# Shaping a nanobody against a DUF5666 domain-containing protein

The target is a DUF5666 domain-containing protein from Verrucomicrobiae.

Target sequence: MKKLIALAAALMVANASYAGCGLKVPVSGEVKAYSAEKKELTVGTTAVTLAATVKITDAQGKEVKAADLVGKKVTVSTDKHNKKGESVAIQK

Starting nanobody, numbered sequentially rather than by an antibody scheme: QVQLQESGGGLVQAGGSLRLSCAASGTISSFDFMGWYRQAPGKEREFVATINSDGVPLYADSVKGRFTISRDNAKNTVYLQMNSLKPEDTAVYYCAVGLDYYTDEEYWGQGTQVTVSS

The predicted pose of the binder on its target:
Amino acid sequence: MKKLIALAAALMVANASYAGCGLKVPVSGEVKAYSAEKKELTVGTTAVTLAATVKITDAQGKEVKAADLVGKKVTVSTDKHNKKGESVAIQK
Amino acid sequence: QVQLQESGGGLVQAGGSLRLSCAASGTISSFDFMGWYRQAPGKEREFVATINSDGVPLYADSVKGRFTISRDNAKNTVYLQMNSLKPEDTAVYYCAVGLDYYTDEEYWGQGTQVTVSS
């Protein structure tokens, strides 16, 4: 599988689960901003749209809110092809 | 282009260790991510571990605590140290690399067989 463009199957069904490809890309760095309107986390210079089902945790694995992330160093697990953040963890 | 050379696979007894290597060569000299995936016979390919250019790793739950991914950016090489191997780790292990978060192109190795006997 050289490329998997997941958006084709997901674009015709709004709010259906986006089928990712399972290829994980870590995006890490300091959170510069969070837009609740766009559901978008700016990590360093990378803008990551968060999946509706995103799990956001602190360094101990305890759930926290996206707004609490600004100024923290995080690791975001993203899917390469749908480009959604599936989890965000504050780095220890 | 990019060529990936995997090495380090083989046959090992359960509880043993192997270290996989994947060296990238060609005209591209930097990769935002490098990682390992595996496919057992009759199963879908699954994520094992990935690491970004800053050295920050992600692991599948099934390998956490047993496998360690690392990379050497100067050599464009990614490693997977596999400890406490189990028969269910038996699979072909594939290296994959990609340029950056926004680019849809990734490159894959041909795979190296890991076989864990009981």

All structures and binding outcomes described here are computed, not measured.

## 1. Position 50

If T to Y at position 50 is introduced into the binder's CDR2, binding is predicted to be far poorer. The threonine packs against target K24 and P26 and hydrogen-bonds to the K24 backbone. With tyrosine, no reliable binding arrangement emerges, perhaps because a rigid ring cannot fit here. The starting design remains the current lead.

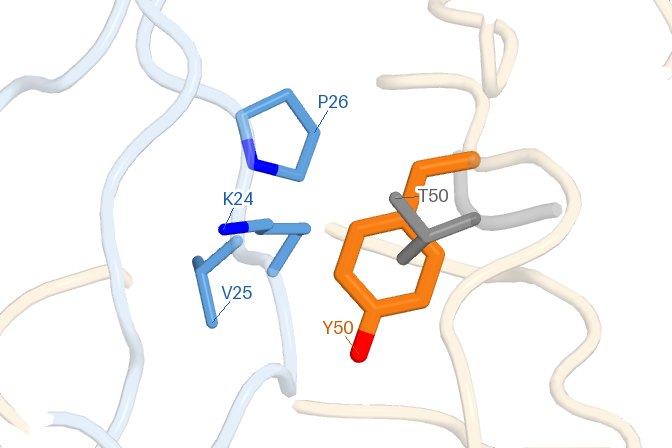
T to Y at position 50, with the old side chain gray, the new one orange and target K24, V25 and P26 blue. Throughout, dashed lines are the polar contacts of just the one model drawn; only those that persist from model to model count as bonds in the text.

## 2. Positions 52, 56 and 100

The model suggests that N to F at position 52, V to K at position 56 and D to Y at position 100 together leave affinity far lower. In CDR2, N52 hydrogen-bonds to target S28 and the P26 backbone, while V56 rests against target S28 and T75. D100 in CDR3 only grazes target K80. The variant cannot be placed with confidence. Losing the asparagine's bonds is one plausible cause, but no replacement is isolated.

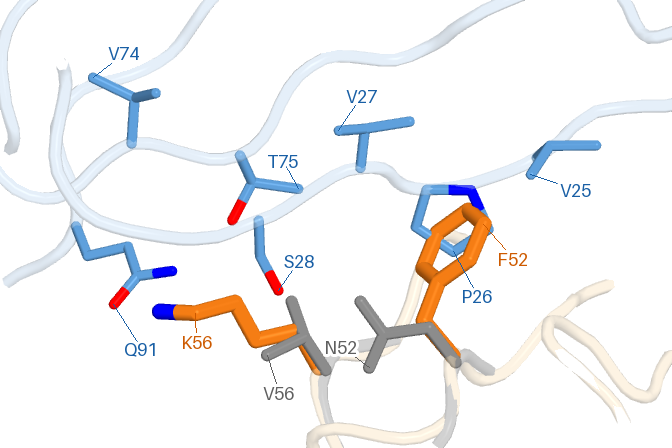
N to F at position 52 and V to K at position 56, overlaid on the earlier pose near target P26, S28 and T75.

## 3. Position 103

T to K at position 103, in CDR3, yields a binder predicted to be about equivalent to the current lead. Both residues hydrogen-bond to target K80 through their own backbone, which probably explains the tolerance. The replacement is not kept.

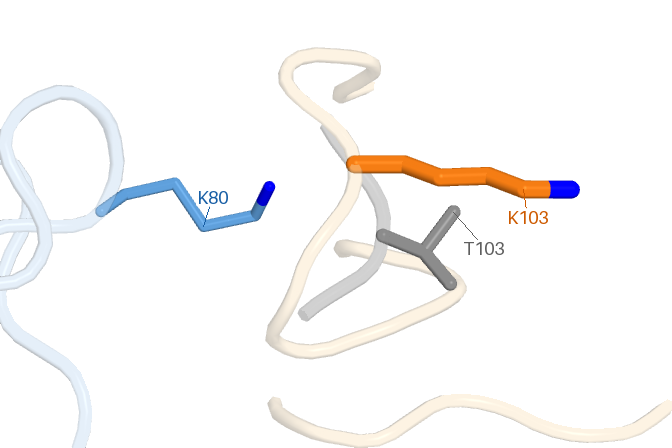
T to K at position 103, beside target K80.

## 4. Positions 58, 100 and 106

Combining L to S at position 58, D to L at position 100 and E to Q at position 106 seems to hurt predicted binding badly. In the current lead, L58 of CDR2 lies against target P26 and S77, and E106 of CDR3 contacts target L23 and hydrogen-bonds to H81. No dependable complex is found for the variant. Serine would offer less nonpolar surface to the proline, although either CDR3 replacement could also be responsible.

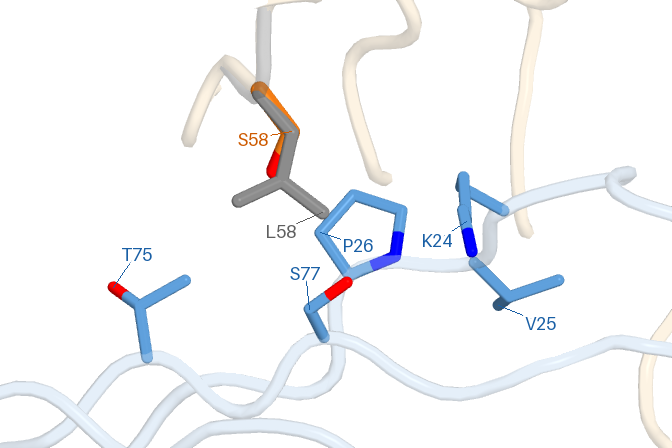
L to S at position 58, overlaid on the earlier pose near target P26 and S77.

## 5. Position 50

Following T to M at position 50, the target is expected to be bound far better. The threonine's hydrogen bond to the target K24 backbone disappears, the binder shifts, and methionine lies along target L23, V25 and P26. Binder F33 gains contact with target P26, and binder L58 with target V25. A flexible, nonpolar chain can apparently follow this hydrophobic stretch in a way that tyrosine cannot. This variant becomes the current lead.

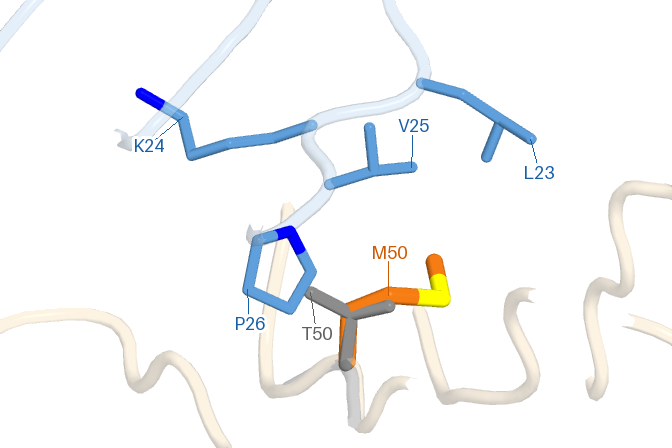
T to M at position 50, beside target L23, K24, V25 and P26.

## 6. Position 31

The binder with F to I at position 31 is predicted to bind far less avidly than the current lead. Neither residue at this CDR1 position contacts the target consistently, yet the binder moves. Its F33 trades target P26 for L23, its M50 leaves target V25, and its D100 loses a backbone hydrogen bond to target K80. The effect appears indirect, possibly through the shape of the loop.

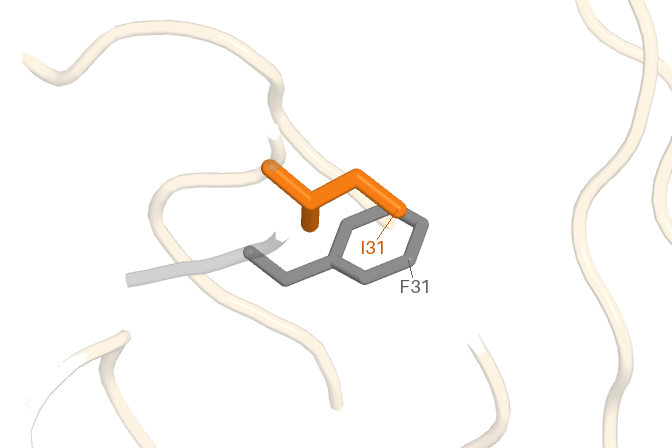
F to I at position 31, with no target residue close enough to draw.

## 7. Positions 31, 32 and 101

If F to I at position 31, D to E at position 32 and Y to W at position 101 are made together, binding is expected to be better. The two CDR1 positions have no persistent target contact before or after. In CDR3, tryptophan retains the tyrosine's packing against target V27, T46, T78 and K83 and also reaches V25 and V48. Its backbone hydrogen-bonds to target K80, while the tyrosine's bond to the target K83 backbone is lost. Binder Y102 also gives up its packing on target T46 and its bond to the A47 backbone.

The larger ring plausibly fills this valine-rich patch more completely, but its contribution is not isolated, and the contacts do not explain why I31 is now tolerated. All three replacements pass into the current lead.

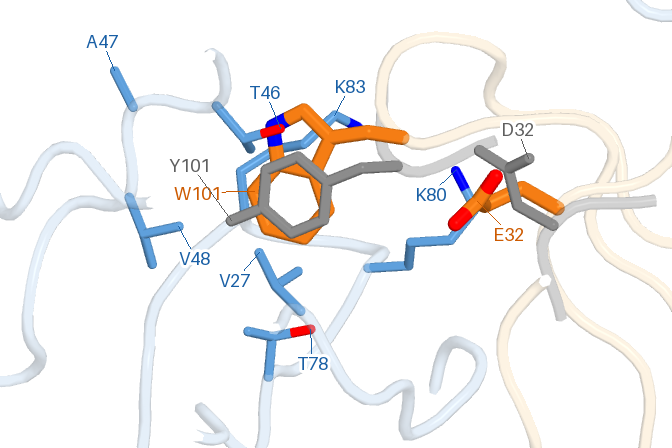
Y to W at position 101 and D to E at position 32, with target V27, T46, V48, T78, K80 and K83.

## 8. Position 53

The model suggests that S to R at position 53, in CDR2, leaves affinity far lower than before. Neither side chain engages the target steadily. Elsewhere, binder F33 exchanges target P26 for L23, M50 loses target L23, and D100 loses its bond to target K80. New hydrogen bonds from binder Y37 and Y102 to the target backbone apparently do not compensate. The long, charged arginine may disturb its neighbours.

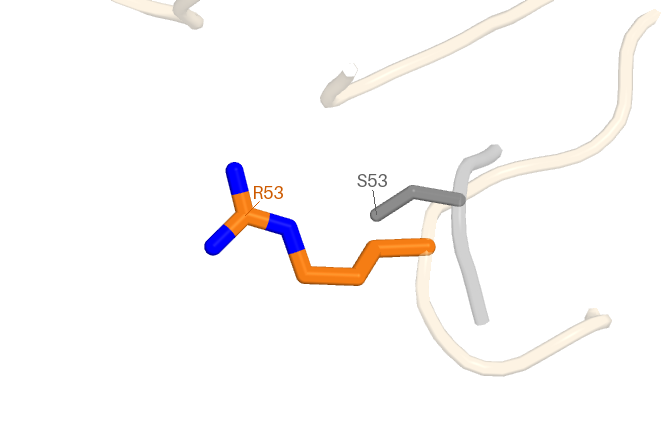
S to R at position 53, with no target residue near enough to show.

## 9. Positions 58, 98 and 104

L to F at position 58, G to L at position 98 and D to A at position 104 yield a predicted binder far looser than the current lead. Beforehand, L58 fits against target K24, V25, P26 and S77. In CDR3, G98 skims target L23 and D104 forms a salt bridge with target K83. The variant has no trustworthy placement, which could reflect crowding, the missing charge pair, or both.

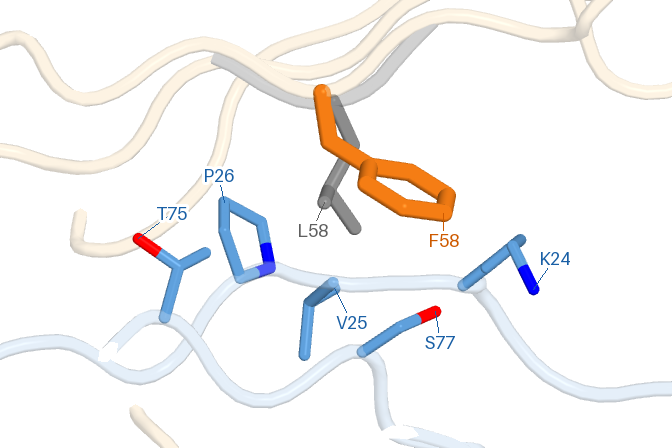
L to F at position 58, overlaid on the earlier pose near target K24, V25, P26 and S77.

## 10. Positions 56, 105 and 106

Together, V to T at position 56, E to I at position 105 and E to Q at position 106 seem to hurt modelled binding. Binder T56 preserves the packing against target S28 and T75 and adds a hydrogen bond to S28, as does binder D54. Binder Q106 keeps target L23 and reaches A19, while position 105 still makes no lasting contact. These gains do not explain the decline, though new hydrogen bonds need not repay the cost of taking polar groups out of water.

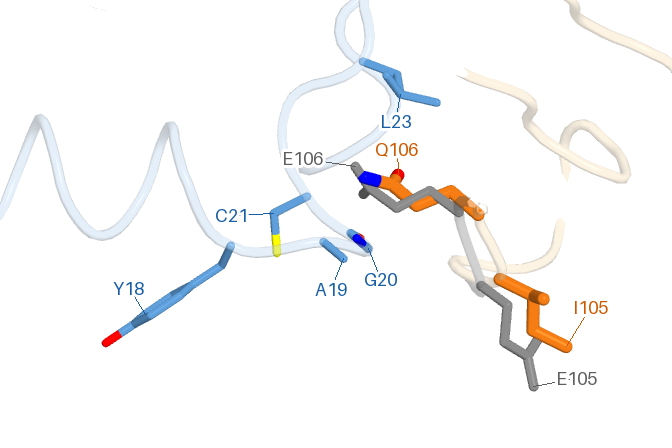
E to Q at position 106 and E to I at position 105, with target A19 and L23 and the old binder overlaid on the new pose.

## 11. Position 98

Following G to P at position 98, the target is predicted to be bound about as well as by the current lead. Proline meets target L23, V25 and K80, and binder E106 gains a hydrogen bond to target H81. However, binder M50 loses target L23, L58 loses target K24, and W101 loses its bond to target K80. Gains and losses may cancel, and glycine stays.

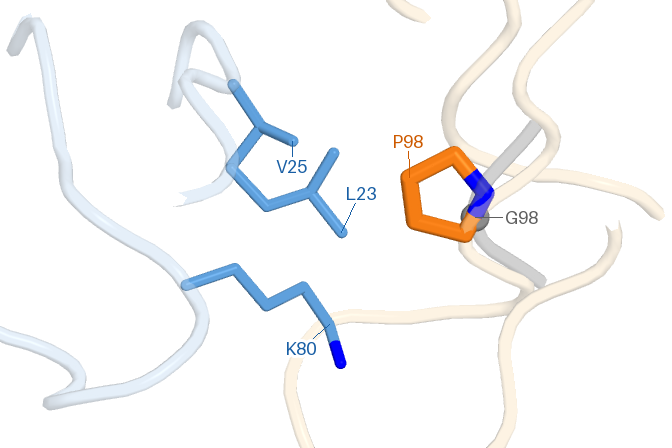
G to P at position 98, beside target L23, V25 and K80.

## 12. Positions 52, 100 and 101

The binder with N to H at position 52, D to G at position 100 and W to Y at position 101 is expected to bind far less avidly. Histidine only brushes target P26 and makes neither of the asparagine's hydrogen bonds. Tyrosine lacks the tryptophan's contact with target V48 and bonds to target K83 instead of K80, whereas glycine preserves its position's backbone bond to K80. Binder V56 also loses target T75. Positions 52 and 101 are the likelier causes, but their effects cannot be separated.

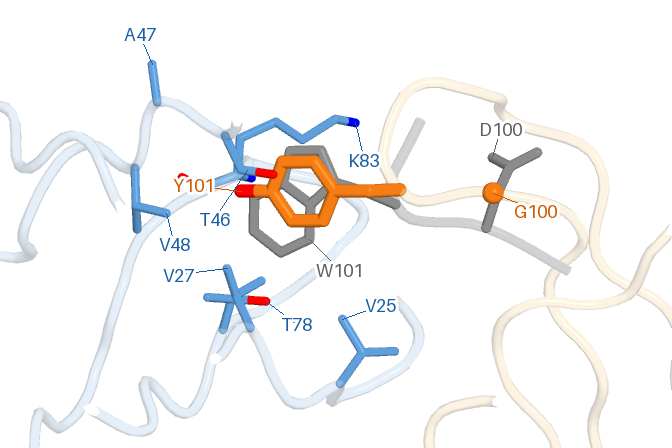
W to Y at position 101 and D to G at position 100, with target V25, V27, T46, V48, T78 and K83.

## 13. Position 33

If F to R at position 33 is made in CDR1, predicted binding is far poorer. The phenyl ring sits against target V25, P26 and K80, and no convincing complex forms with arginine in its place. A positive charge is probably ill suited to a site between nonpolar residues and a lysine.

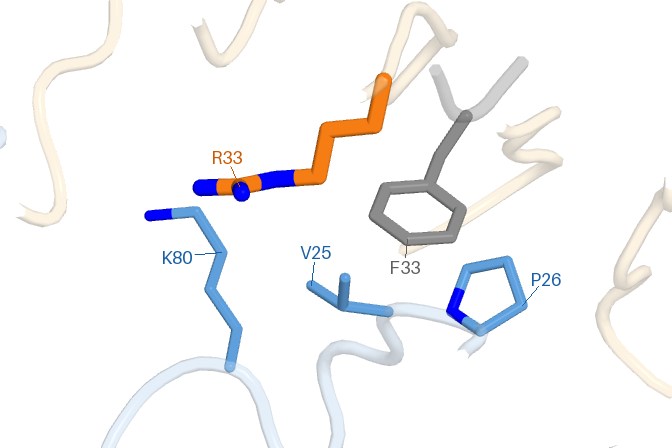
F to R at position 33, beside target V25, P26 and K80.

## 14. Position 105

The model suggests that E to I at position 105 leaves affinity roughly where it was. Neither residue at this CDR3 position holds a target contact. Binder W101 loses its bond to target K80, and D104 its salt bridge to target K83, without evident cost. The replacement is not kept, and its neutrality hints that the decline in variant 10 involves position 56 or 106.

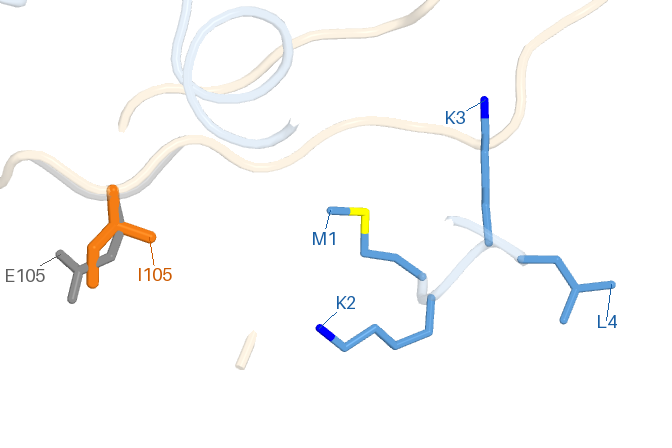
E to I at position 105, with target M1, K2, K3 and L4.

## 15. Position 56

V to L at position 56 yields a far looser binder in the prediction. Valine touches both target S28 and T75, whereas leucine touches only S28. The chemistry is similar, so shape seems to matter: valine branches close to the backbone and may sit on this strand surface better than a longer chain.

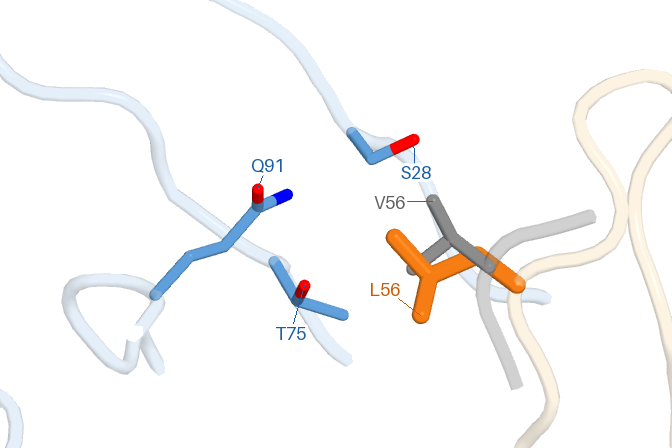
V to L at position 56, beside target S28, T75 and Q91.

## 16. Position 106

E to L at position 106 seems to hurt computed binding severely. Both side chains pack against target L23, but the binder shifts: its framework residue Y37 gains packing and a hydrogen bond at target G22, while its M50 loses target L23. A hydrophobic neighbour evidently does not guarantee a benefit from leucine, and the glutamate's polar end may help orient the binder.

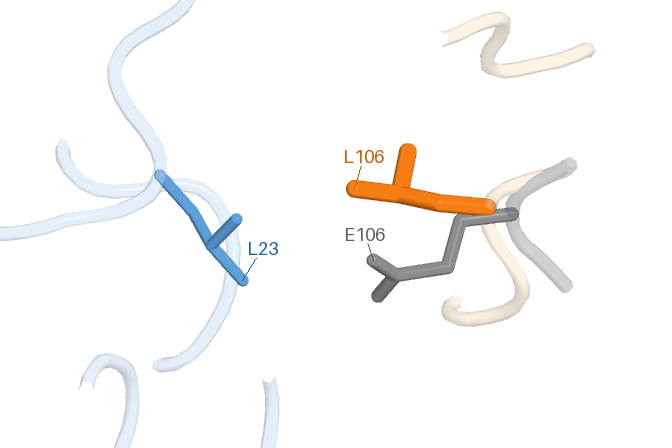
E to L at position 106 beside target L23, with the old binder overlaid on the new pose.

## 17. Position 98

Following G to A at position 98, the target is expected to be bound better than by the current lead. Where glycine hardly reaches target L23, alanine packs against target K80. Binder E106 gains a hydrogen bond to target H81, although M50 loses target L23. A methyl group seems to add packing with less disturbance than proline, sparing the contacts of binder L58 and W101. This variant becomes the current lead.

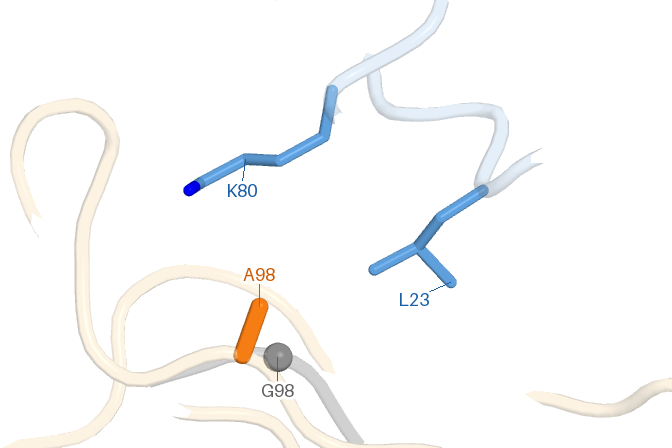
G to A at position 98, beside target L23 and K80.

## 18. Position 50

The binder with M to T at position 50 is predicted to bind less avidly than the current lead. Threonine restores the hydrogen bond to the target K24 backbone but gives up the methionine's contact with target V25 and P26. Binder W108, in the framework, also loses target Y18. As in variant 5, broad nonpolar packing appears to be worth more here than the hydrogen bond.

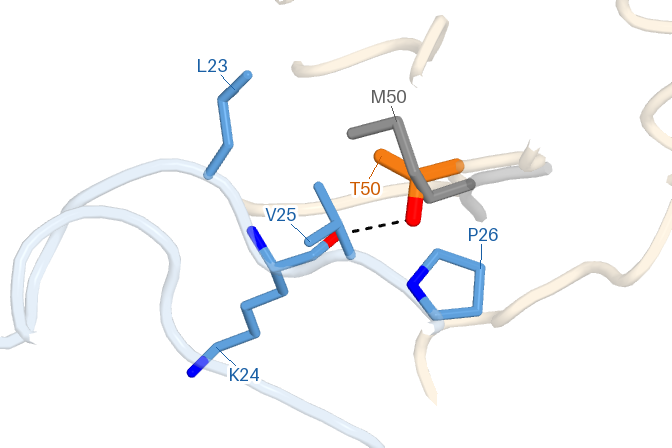
M to T at position 50, beside target L23, K24, V25 and P26.

## 19. Positions 101, 102 and 104

If W to V at position 101, Y to F at position 102 and D to N at position 104 are combined, binding is expected to be far poorer. Valine is probably too small to cover the tryptophan's patch, and asparagine cannot form the salt bridge with target K83. Binder Y102 makes only marginal contact with target T45, T46 and K83. The variant's placement is uncertain, so the loss cannot be assigned to one replacement.

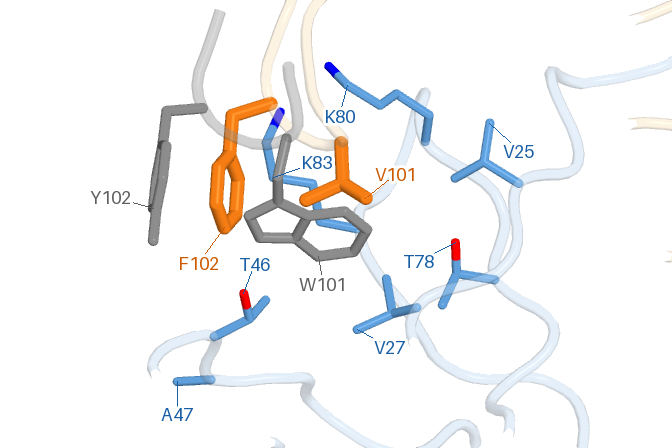
W to V at position 101 and Y to F at position 102, overlaid on the earlier pose near target V25, V27, T46, T78 and K83.

## What the target asks of a binder

The best design overall is variant 17, predicted to bind far better than the starting nanobody and modelled with a confident interface. It carries F to I at position 31, D to E at position 32, T to M at position 50, G to A at position 98 and Y to W at position 101.

Final sequence: QVQLQESGGGLVQAGGSLRLSCAASGTISSIEFMGWYRQAPGKEREFVAMINSDGVPLYADSVKGRFTISRDNAKNTVYLQMNSLKPEDTAVYYCAVALDWYTDEEYWGQGTQVTVSS

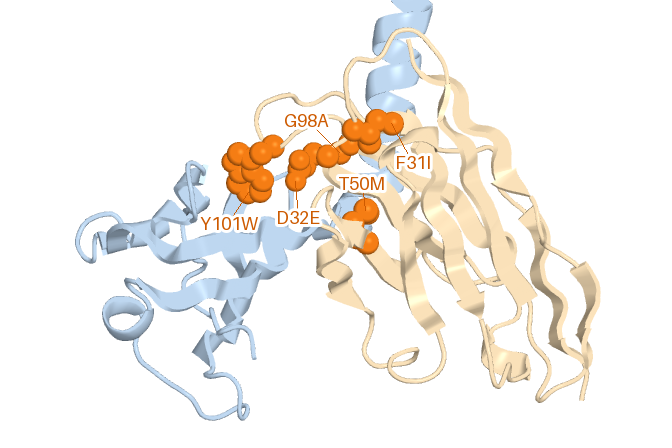
The final complex, with the target pale blue, the binder pale orange and side chains that differ from the start as orange spheres.

The predictions favor close nonpolar cover of the target strand from K24 to P26, supplied by an aromatic F33, a flexible M50 and an aliphatic L58. Framework residues Y37, F47 and W108 extend the binder's contact toward target L23 and Y18. Near target S28, the favored binder keeps a hydrogen-bonding N52 and a compact V56.

In CDR3, the predictions favor a small alanine at position 98 and a glutamate at 106 facing target H81. They also point to tryptophan at 101, spanning target V25, V27 and V48, although it is tested only alongside other replacements. The loop holds target K80 through backbone hydrogen bonds, and binder D104 pairs with target K83, though that bridge may be dispensable. Positions 103 and 105 each tolerate the single replacement tried.

The predictions disfavor tyrosine at binder position 50, arginine at 33 or 53, and leucine at 56 or 106. They also argue against treating a position as free to vary merely because it lacks target contact, since single replacements at 31 and 53 sharply weaken modelled binding.